Editing a nanobody against a Ktedonobacterales nitroreductase

Target nitroreductase: MGVNIQRFAEDDFCYLSTVGRQSGRVHTIEIWFAAQDETLYLLSGGRDKSDWVKNIQQQSEVQIKLGDEHYQGEAHIIEADSAEDTLARQLVADKYVPRSSDDLTEWSRDSLPIAIVIRNRIQ

Starting nanobody: QVQLVESGGGLVQSGDSLRLSCTASGRLSYFDTVGWYRQAPGKRRELVADIFDDTVINYADSVKGRFTISRDNTKDTVYLQMNSLKPEDTAVYYCNARNDGSPVEYWGKGTQVTVSS

The predicted pose of the binder on its target:
Amino acid sequence: MGVNIQRFAEDDFCYLSTVGRQSGRVHTIEIWFAAQDETLYLLSGGRDKSDWVKNIQQQSEVQIKLGDEHYQGEAHIIEADSAEDTLARQLVADKYVPRSSDDLTEWSRDSLPIAIVIRNRIQ
Amino acid sequence: QVQLVESGGGLVQSGDSLRLSCTASGRLSYFDTVGWYRQAPGKRRELVADIFDDTVINYADSVKGRFTISRDNTKDTVYLQMNSLKPEDTAVYYCNARNDGSPVEYWGKGTQVTVSS
């Protein structure tokens, strides 16, 4: 049975927990997301230099907090110029452009897209 | 929604040291990049220093060797140690927190630093 995360689709933030690649400690950040089906799409402005992206590259199993609920997920870097690349950027921009006074054009174009497939509720 | 509160500003003499603190109302560890900016009267706000996780990214050229940024996530606080202060360091100092997973930034209300000769 699939996990239903769409009730959180309008929340401004999720909380992404990754395992530190050297320390082994959990590293949790507040981050923008767009949800479709059982997948969260994130953009990294720091691209592959961000600690959370580096952690994902070493350990792709992550935890996600949506509202008061915790989920296990599997992260992957989205391939450049793929259909999923176009979709991820569009979904995030569609969600946050009406919510932001900032120009998101460069950020949404230049960021690295990450998909997190939600597997199961933990809590 | 996090709030940032700066403290530790004041009036000091040239050559003195001062330590600024910025405390977050939520978990500072939720933010990858935390930094200090300053704005002197009639001037644009400028970056003083920022720190990504535990790694210092930038210092303004005018403060290198004199200022040190540090971060203590256990106290939800970022610090700016300012040594060898000069009158040109006079400004309102602002704390800033952000993640690279959004362009959203949080700003404190600022703390005044005044350096007399």
């Amino acid at each position: 049975m699939g996990v239903n995360i769409q009730r959180f689709a309008e929340d401004d933030f999720c909380y992404l927990s990754t395992v530190g690649r050297q320390s082994g400690r959990v590293h949790t950040i507040e981050i923008w997301f767009a949800a479709q089906d059982e997948t969260l799409y994130l953009l990294s402005g720091g691209r592959d230099k961000s600690d959370w992206v580096k952690n994902i590259q070493q350990q792709s199993e992550v935890q996600i907090k949506l509202g008061d609920e915790h989920y296990q997920g599997e992260a992957h870097i989205i391939e450049a110029d793929s259909a999923e690349d176009t979709l991820a950027r569009q979904l995030v921009a569609d969600k946050y452009v009406p919510r932001s006074s900032d120009d998101l054009t460069e950020w949404s174009r230049d960021s690295l897209p990450i998909a997190i497939v939600i597997r199961n509720r933990i809590q | 929604q996090v709030q940032l509160v700066e403290s530790g500003g004041g009036l000091v003499q040239s050559g003195d040291s001062l330590r600024l603190s910025c405390t977050a109302s939520g978990r500072l560890s939720y933010f990858d990049t935390v930094g200090w900016y300053r704005q002197a009267p009639g001037k644009r706000r400028e970056l003083v220093a920022d720190i990504f996780d535990d790694t210092v990214i930038n210092y303004a050229d005018s403060v290198k060797g004199r200022f040190t940024i540090s971060r203590d996530n256990t106290k939800d606080t970022v610090y700016l140690q300012m040594n060898s202060l000069k009158p040109e360091d006079t400004a309102v100092y602002y704390c800033n927190a952000r993640n690279d997973g959004s362009p959203v930034e949080y700003w404190g209300k600022g703390t005044q630093v005044t350096v007399s000769s």

The site spans the target's strand from His27 to Ile31, the nearby Tyr15 and Trp32, a polar stretch from Ser44 to Trp52, and helix residues Leu104 and Trp107. The nanobody meets it with all three CDR loops. Numbering runs sequentially along each chain, without an antibody scheme. Every structure and outcome here is computed, not measured.

Q: Is G101L+S102G+P103S predicted to strengthen or weaken binding?

A: Predicted to weaken it greatly. The binder's Ser102 and Pro103 originally rest on target Trp32, with Pro103 also reaching Leu104 and Trp107. The variant has no reliable pose, and blame cannot be divided among its CDR3 edits.

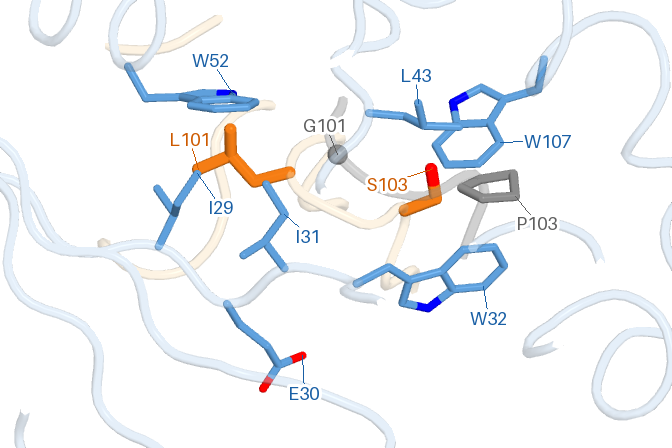
P103S and G101L overlaid on the earlier pose near target Trp32 and Trp107, with old side chains gray, new ones orange and target residues blue. Dashes in these pictures mark polar contacts in a single prediction; the description keeps to bonds found in a majority of the models.

Q: Does G101Q undermine what the working design does well?

A: Yes, predicted binding falls. The binder's Gly101 grazes target Ile31, Trp32, Leu43 and Trp107, whereas glutamine yields no dependable pose. There may be little room for a side chain.

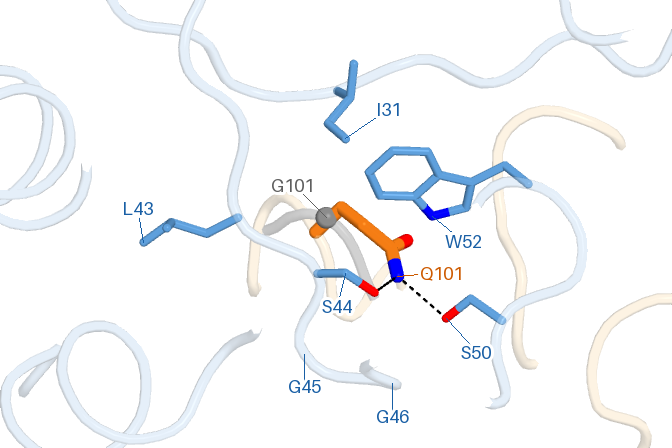
G101Q beside target Ile31, Leu43 and Trp52.

Q: Is Y106S a neutral change?

A: Yes, it is predicted to be neutral. The binder's Tyr106 only brushes target Phe13 and Glu30, so serine's lack of lasting contact apparently costs little. The working design keeps tyrosine.

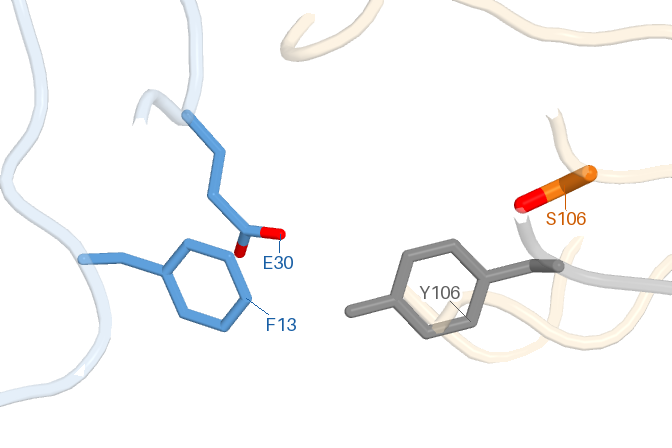
Y106S with target Phe13 and Glu30.

Q: Should I worry that G101M might wreck binding?

A: Yes, binding is predicted to worsen. Glycine's light contacts give way to an uncertain pose. Methionine is flexible and hydrophobic yet fares like glutamine, suggesting a problem of size more than polarity.

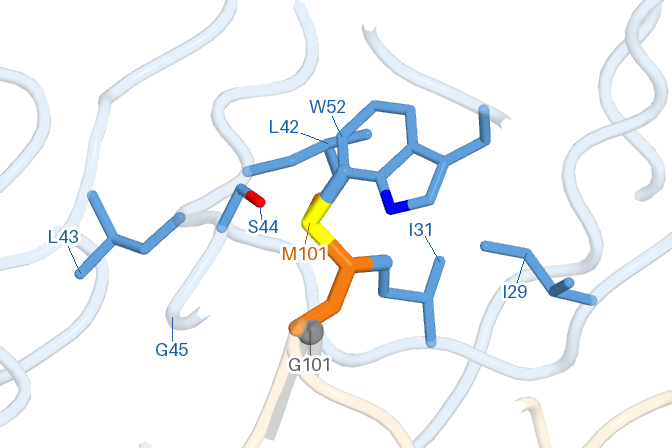
G101M among target Ile29, Ile31, Leu43 and Trp52.

Q: Does D32H gain or lose affinity compared with the working design?

A: Neither; predicted affinity holds about steady. The binder's Asp32 skims target Ile29 and Trp52, while histidine skims Ser50. Binder Tyr30 loses its backbone hydrogen bond to target Glu30, and binder Phe52 leaves target Asp51. The contacts don't explain why this costs so little. The edit is not kept.

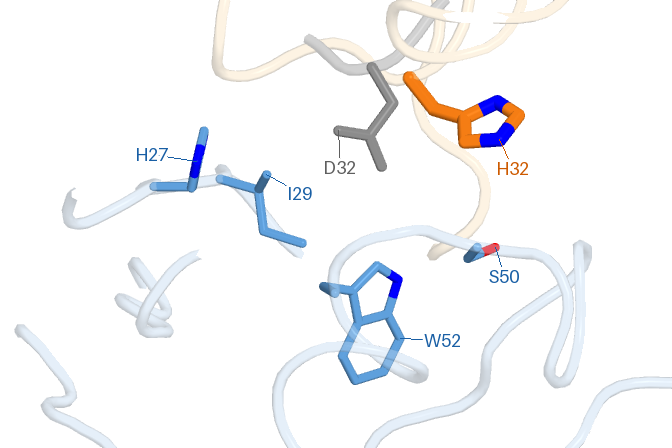
D32H near target Ile29, Ser50 and Trp52.

Q: Would the D32N variant lose grip on the target?

A: No, its predicted grip tightens, and it becomes the working design. Asparagine only lightly touches target Ser50 and Trp52, but CDR2 shifts. Binder Phe52 trades target Asp51 for Lys49, and binder Asp53 settles against Asp51, hydrogen-bonding to its backbone. Shedding a negative charge near this acidic spot may help. Since histidine brings no gain, asparagine's size and shape probably matter too.

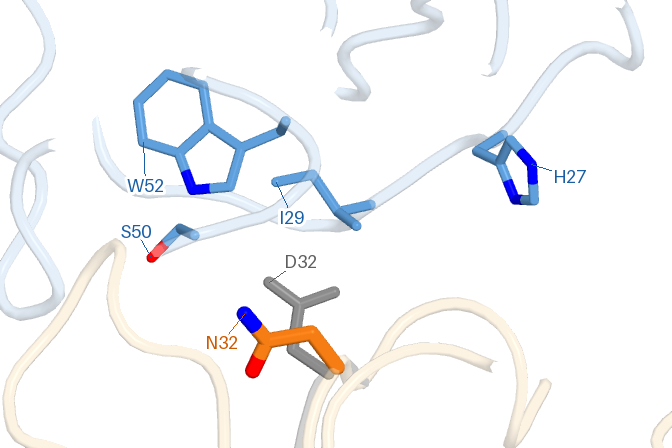
D32N near target Ile29, Ser50 and Trp52.

Q: Is Y30L+F52L+D100S predicted to strengthen or weaken binding?

A: Predicted to weaken it. Binder Leu30 preserves the backbone bond to target Glu30, but Leu52 gives up phenylalanine's packing on target Lys49 and Ser50. Binder Ser100 still bonds to target Gly45, Ser50 and Trp52 while losing aspartate's hold on Gly46. Binder Asp53 also loses its hydrogen bond. Any of these could contribute.

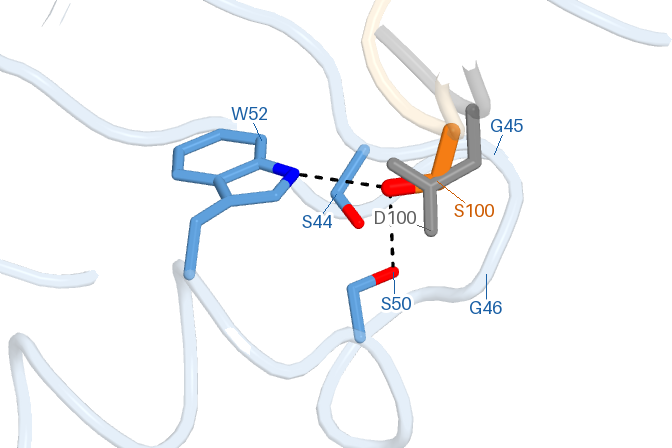
D100S with target Gly45, Gly46, Ser50 and Trp52.

Q: Does R98K undermine the working design?

A: No, it keeps pace in the prediction. Neither arginine nor lysine makes sustained contact with the target, and the positive charge is conserved. The binder retains Arg98.

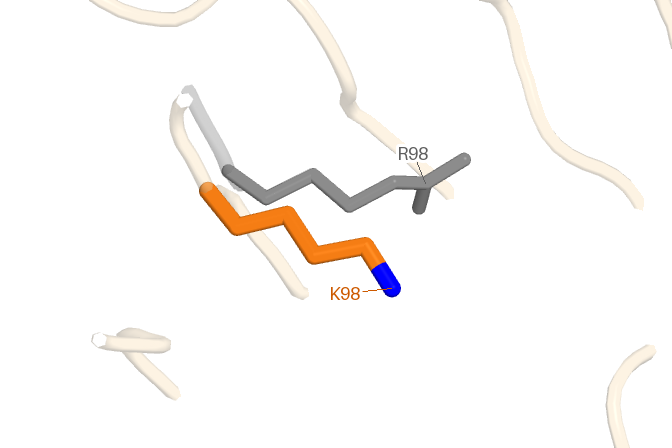
R98K, with no target residue near enough to draw.

Q: Is F31W+N99G+D100N neutral for binding?

A: No, it is predicted to be detrimental. Binder Trp31 loses phenylalanine's faint touch on target Glu30, and Gly99 loses asparagine's hydrogen bond to that residue's backbone. Binder Asn100 keeps only the backbone bond to target Gly45, dropping those to Gly46, Ser50 and Trp52. An amide may suit this cluster of hydrogen-bond donors less well than a carboxylate, though the edit is not tested alone.

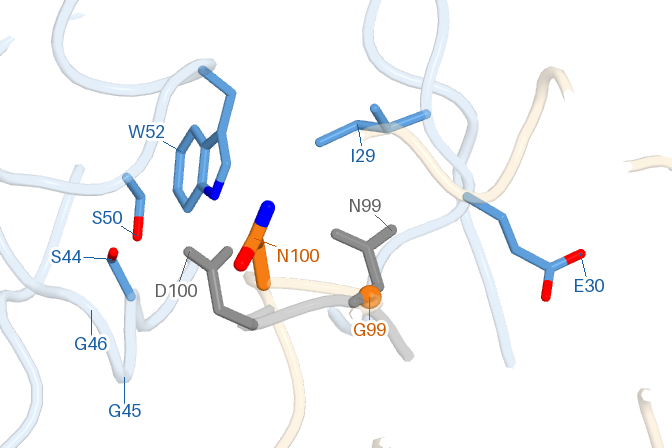
D100N and N99G with target Glu30, Gly45, Ser50 and Trp52.

Q: Is there reason to fear that Y30K will hurt binding?

A: Yes, binding is expected to suffer. The binder's Tyr30 lies against target Tyr15, Thr28 and Glu30 and pairs with the Glu30 backbone. Lysine holds none of this, and CDR2 rearranges, losing the Asp53 hydrogen bond. The patch seems to prefer hydrophobic packing to a charge complementing target Glu30.

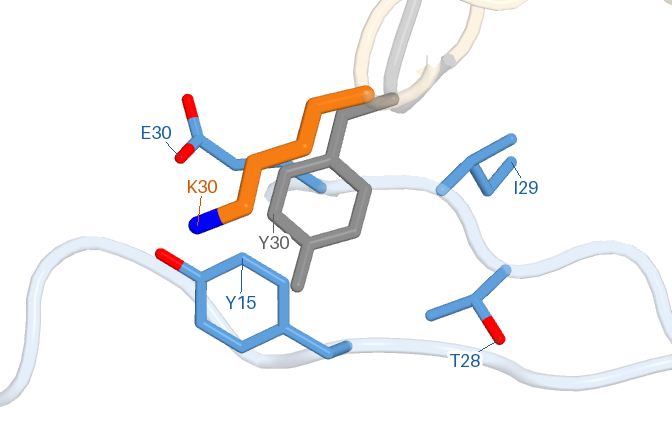
Y30K beside target Tyr15, Thr28 and Glu30.

Q: Does Y30R+F52S+G101F gain or lose affinity?

A: It loses a great deal of predicted affinity, and no credible pose emerges. The edits replace binder rings that pack on target Tyr15 and Lys49, and add bulk at binder position 101. Earlier trials make positions 30 and 101 suspects, without separating their effects.

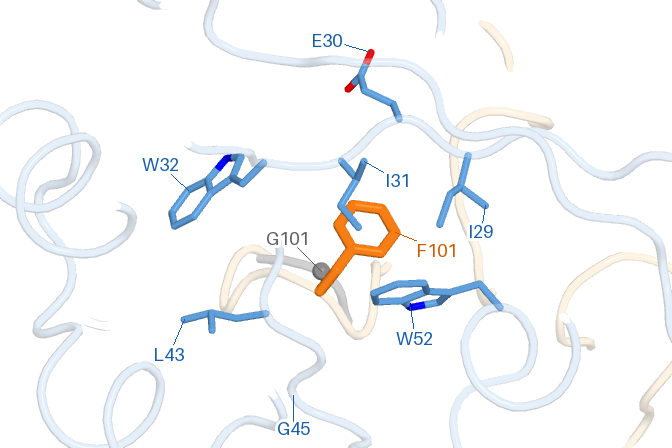
G101F among target Ile31, Trp32, Leu43 and Trp52.

Q: Would P103L loosen the binder's grip?

A: No, its modelled grip tightens greatly, and the edit joins the working design. Leucine contacts the same target residues as proline: Trp32, Leu104 and Trp107. Elsewhere, binder Gly101 gains a backbone hydrogen bond with target Trp32, binder Asp100 bonds to target Ser44, and binder Phe31 packs against target Glu30. Leucine may fill this hydrophobic patch better, while removing proline's constraint may let CDR3 settle.

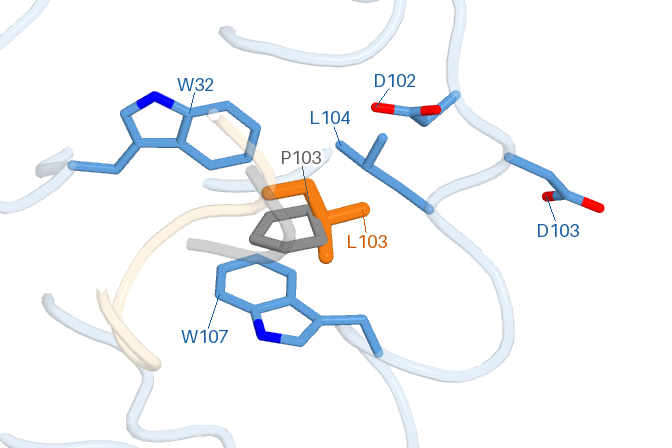
P103L with target Trp32, Leu104 and Trp107.

Q: Is D100T+L103V+Y106T predicted to strengthen or weaken binding?

A: Predicted to weaken it sharply, with no trustworthy pose. The edits remove the binder's Asp100 carboxylate from its polar network, shorten the side chain facing target Trp107, and replace Tyr106, which now hydrogen-bonds to target Glu30. Their individual costs are unknown.

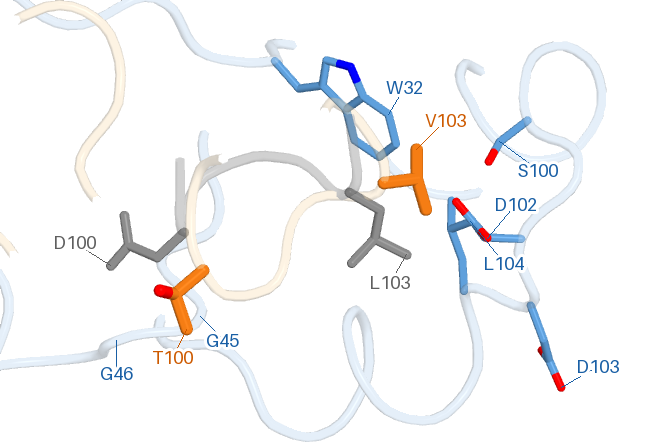
D100T and L103V overlaid on the earlier pose near target Trp32, Gly45, Gly46 and Leu104.

Q: Does L103W undermine what the working design does well?

A: Yes, predicted binding declines. Tryptophan retains leucine's partners, target Trp32, Leu104 and Trp107, and adds Asp102. The contacts alone don't explain the loss, though the large, rigid ring may fit less comfortably.

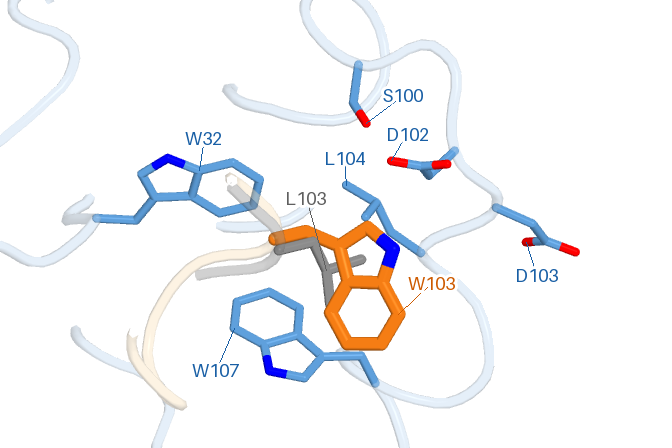
L103W with target Trp32, Asp102, Leu104 and Trp107.

Q: Is Y30I+F31Y+V104T a neutral change?

A: No, it is predicted to be beneficial, and all three edits carry forward. Binder Ile30 keeps tyrosine's backbone bond and its packing on target Tyr15 and Thr28, adding packing on Ile29 and Glu30. Binder Tyr31 adds a hydrogen bond to target Glu30. Binder Thr104 stays against target Phe13 and swaps valine's packing on Trp32 for a hydrogen bond. The new hydroxyls plausibly help by adding polar contacts with little change in shape, but credit belongs to the set.

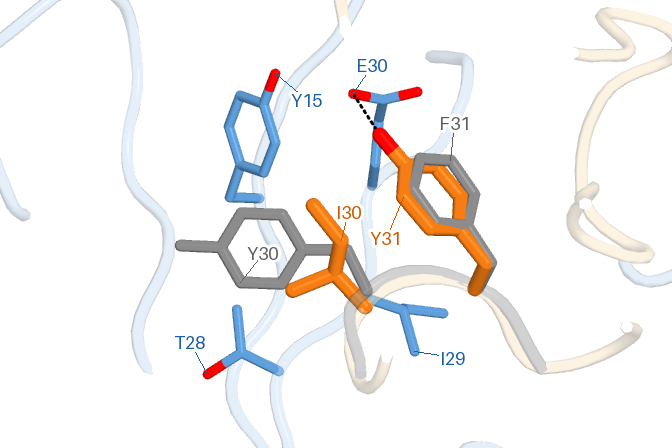
Y30I and F31Y beside target Tyr15, Thr28, Ile29 and Glu30.

Q: Should I worry about F52L+D100R+L103F?

A: Yes, binding is predicted to worsen badly, and the pose becomes unreliable. The binder loses the ring resting on target Lys49 and Ser50 and puts a larger side chain at position 103. Arginine also brings a long, positive hydrogen-bond donor where aspartate accepts bonds from target Ser44, Ser50 and Trp52. That mismatch is a plausible cause, but it is not isolated.

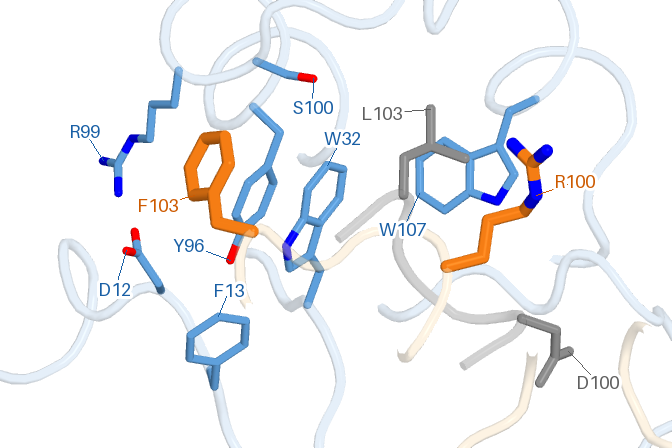
D100R and L103F near target Phe13, Trp32 and Trp107.

Q: Does S102L gain or lose affinity?

A: It loses predicted affinity by a wide margin. Leucine keeps serine's contact with target Trp32 and reaches Phe13, but binder Thr104 loses both its Phe13 packing and its Trp32 hydrogen bond. The bigger side chain seems to crowd out its neighbor.

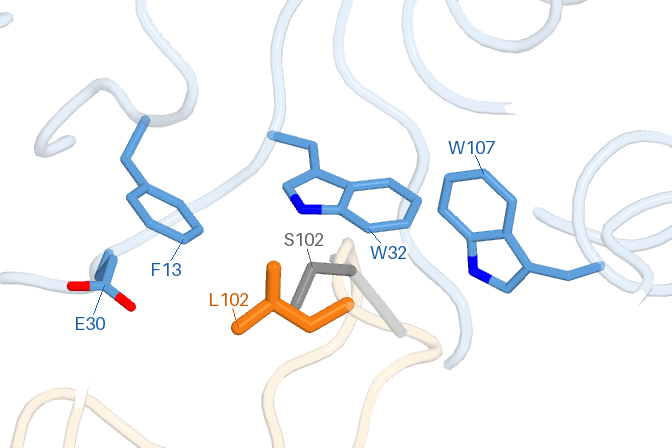
S102L with target Phe13, Trp32 and Trp107.

The best design overall carries Y30I+F31Y+D32N+P103L+V104T. It has a confidently modelled interface and is predicted to bind far better than the start.

Final nanobody: QVQLVESGGGLVQSGDSLRLSCTASGRLSIYNTVGWYRQAPGKRRELVADIFDDTVINYADSVKGRFTISRDNTKDTVYLQMNSLKPEDTAVYYCNARNDGSLTEYWGKGTQVTVSS

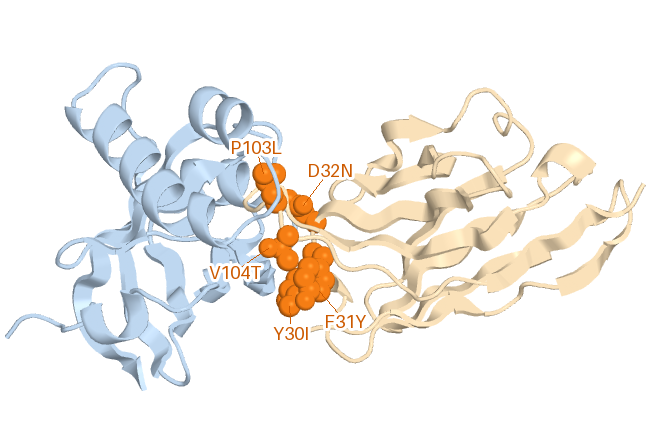
The final complex, with the target pale blue, the binder pale orange and side chains changed from the start as orange spheres.

The predictions favor a closely fitted CDR3. Binder Asp100 supplies a short, acidic side chain for the target's Ser44 to Trp52 stretch; every replacement fares worse, though always alongside other edits. Position 101 favors glycine and 102 a small residue such as serine. Position 103 favors leucine over proline or tryptophan against target Trp32, Leu104 and Trp107.

Along the target's strand, the predictions favor a hydrophobic residue at binder position 30, with its backbone paired to target Glu30. Binder Ile30, Tyr31 and Thr104 succeed together, and Asn32 helps on its own. The best design also keeps binder Phe52 against target Lys49 and Ser50, and binder Asn99 bonded to the Glu30 backbone.

They disfavor a positive charge at binder position 30, side chains at 101, and extra bulk at 102 or beyond leucine at 103. Touching more of this target can still lower predicted binding, particularly when the new contact displaces a neighbor.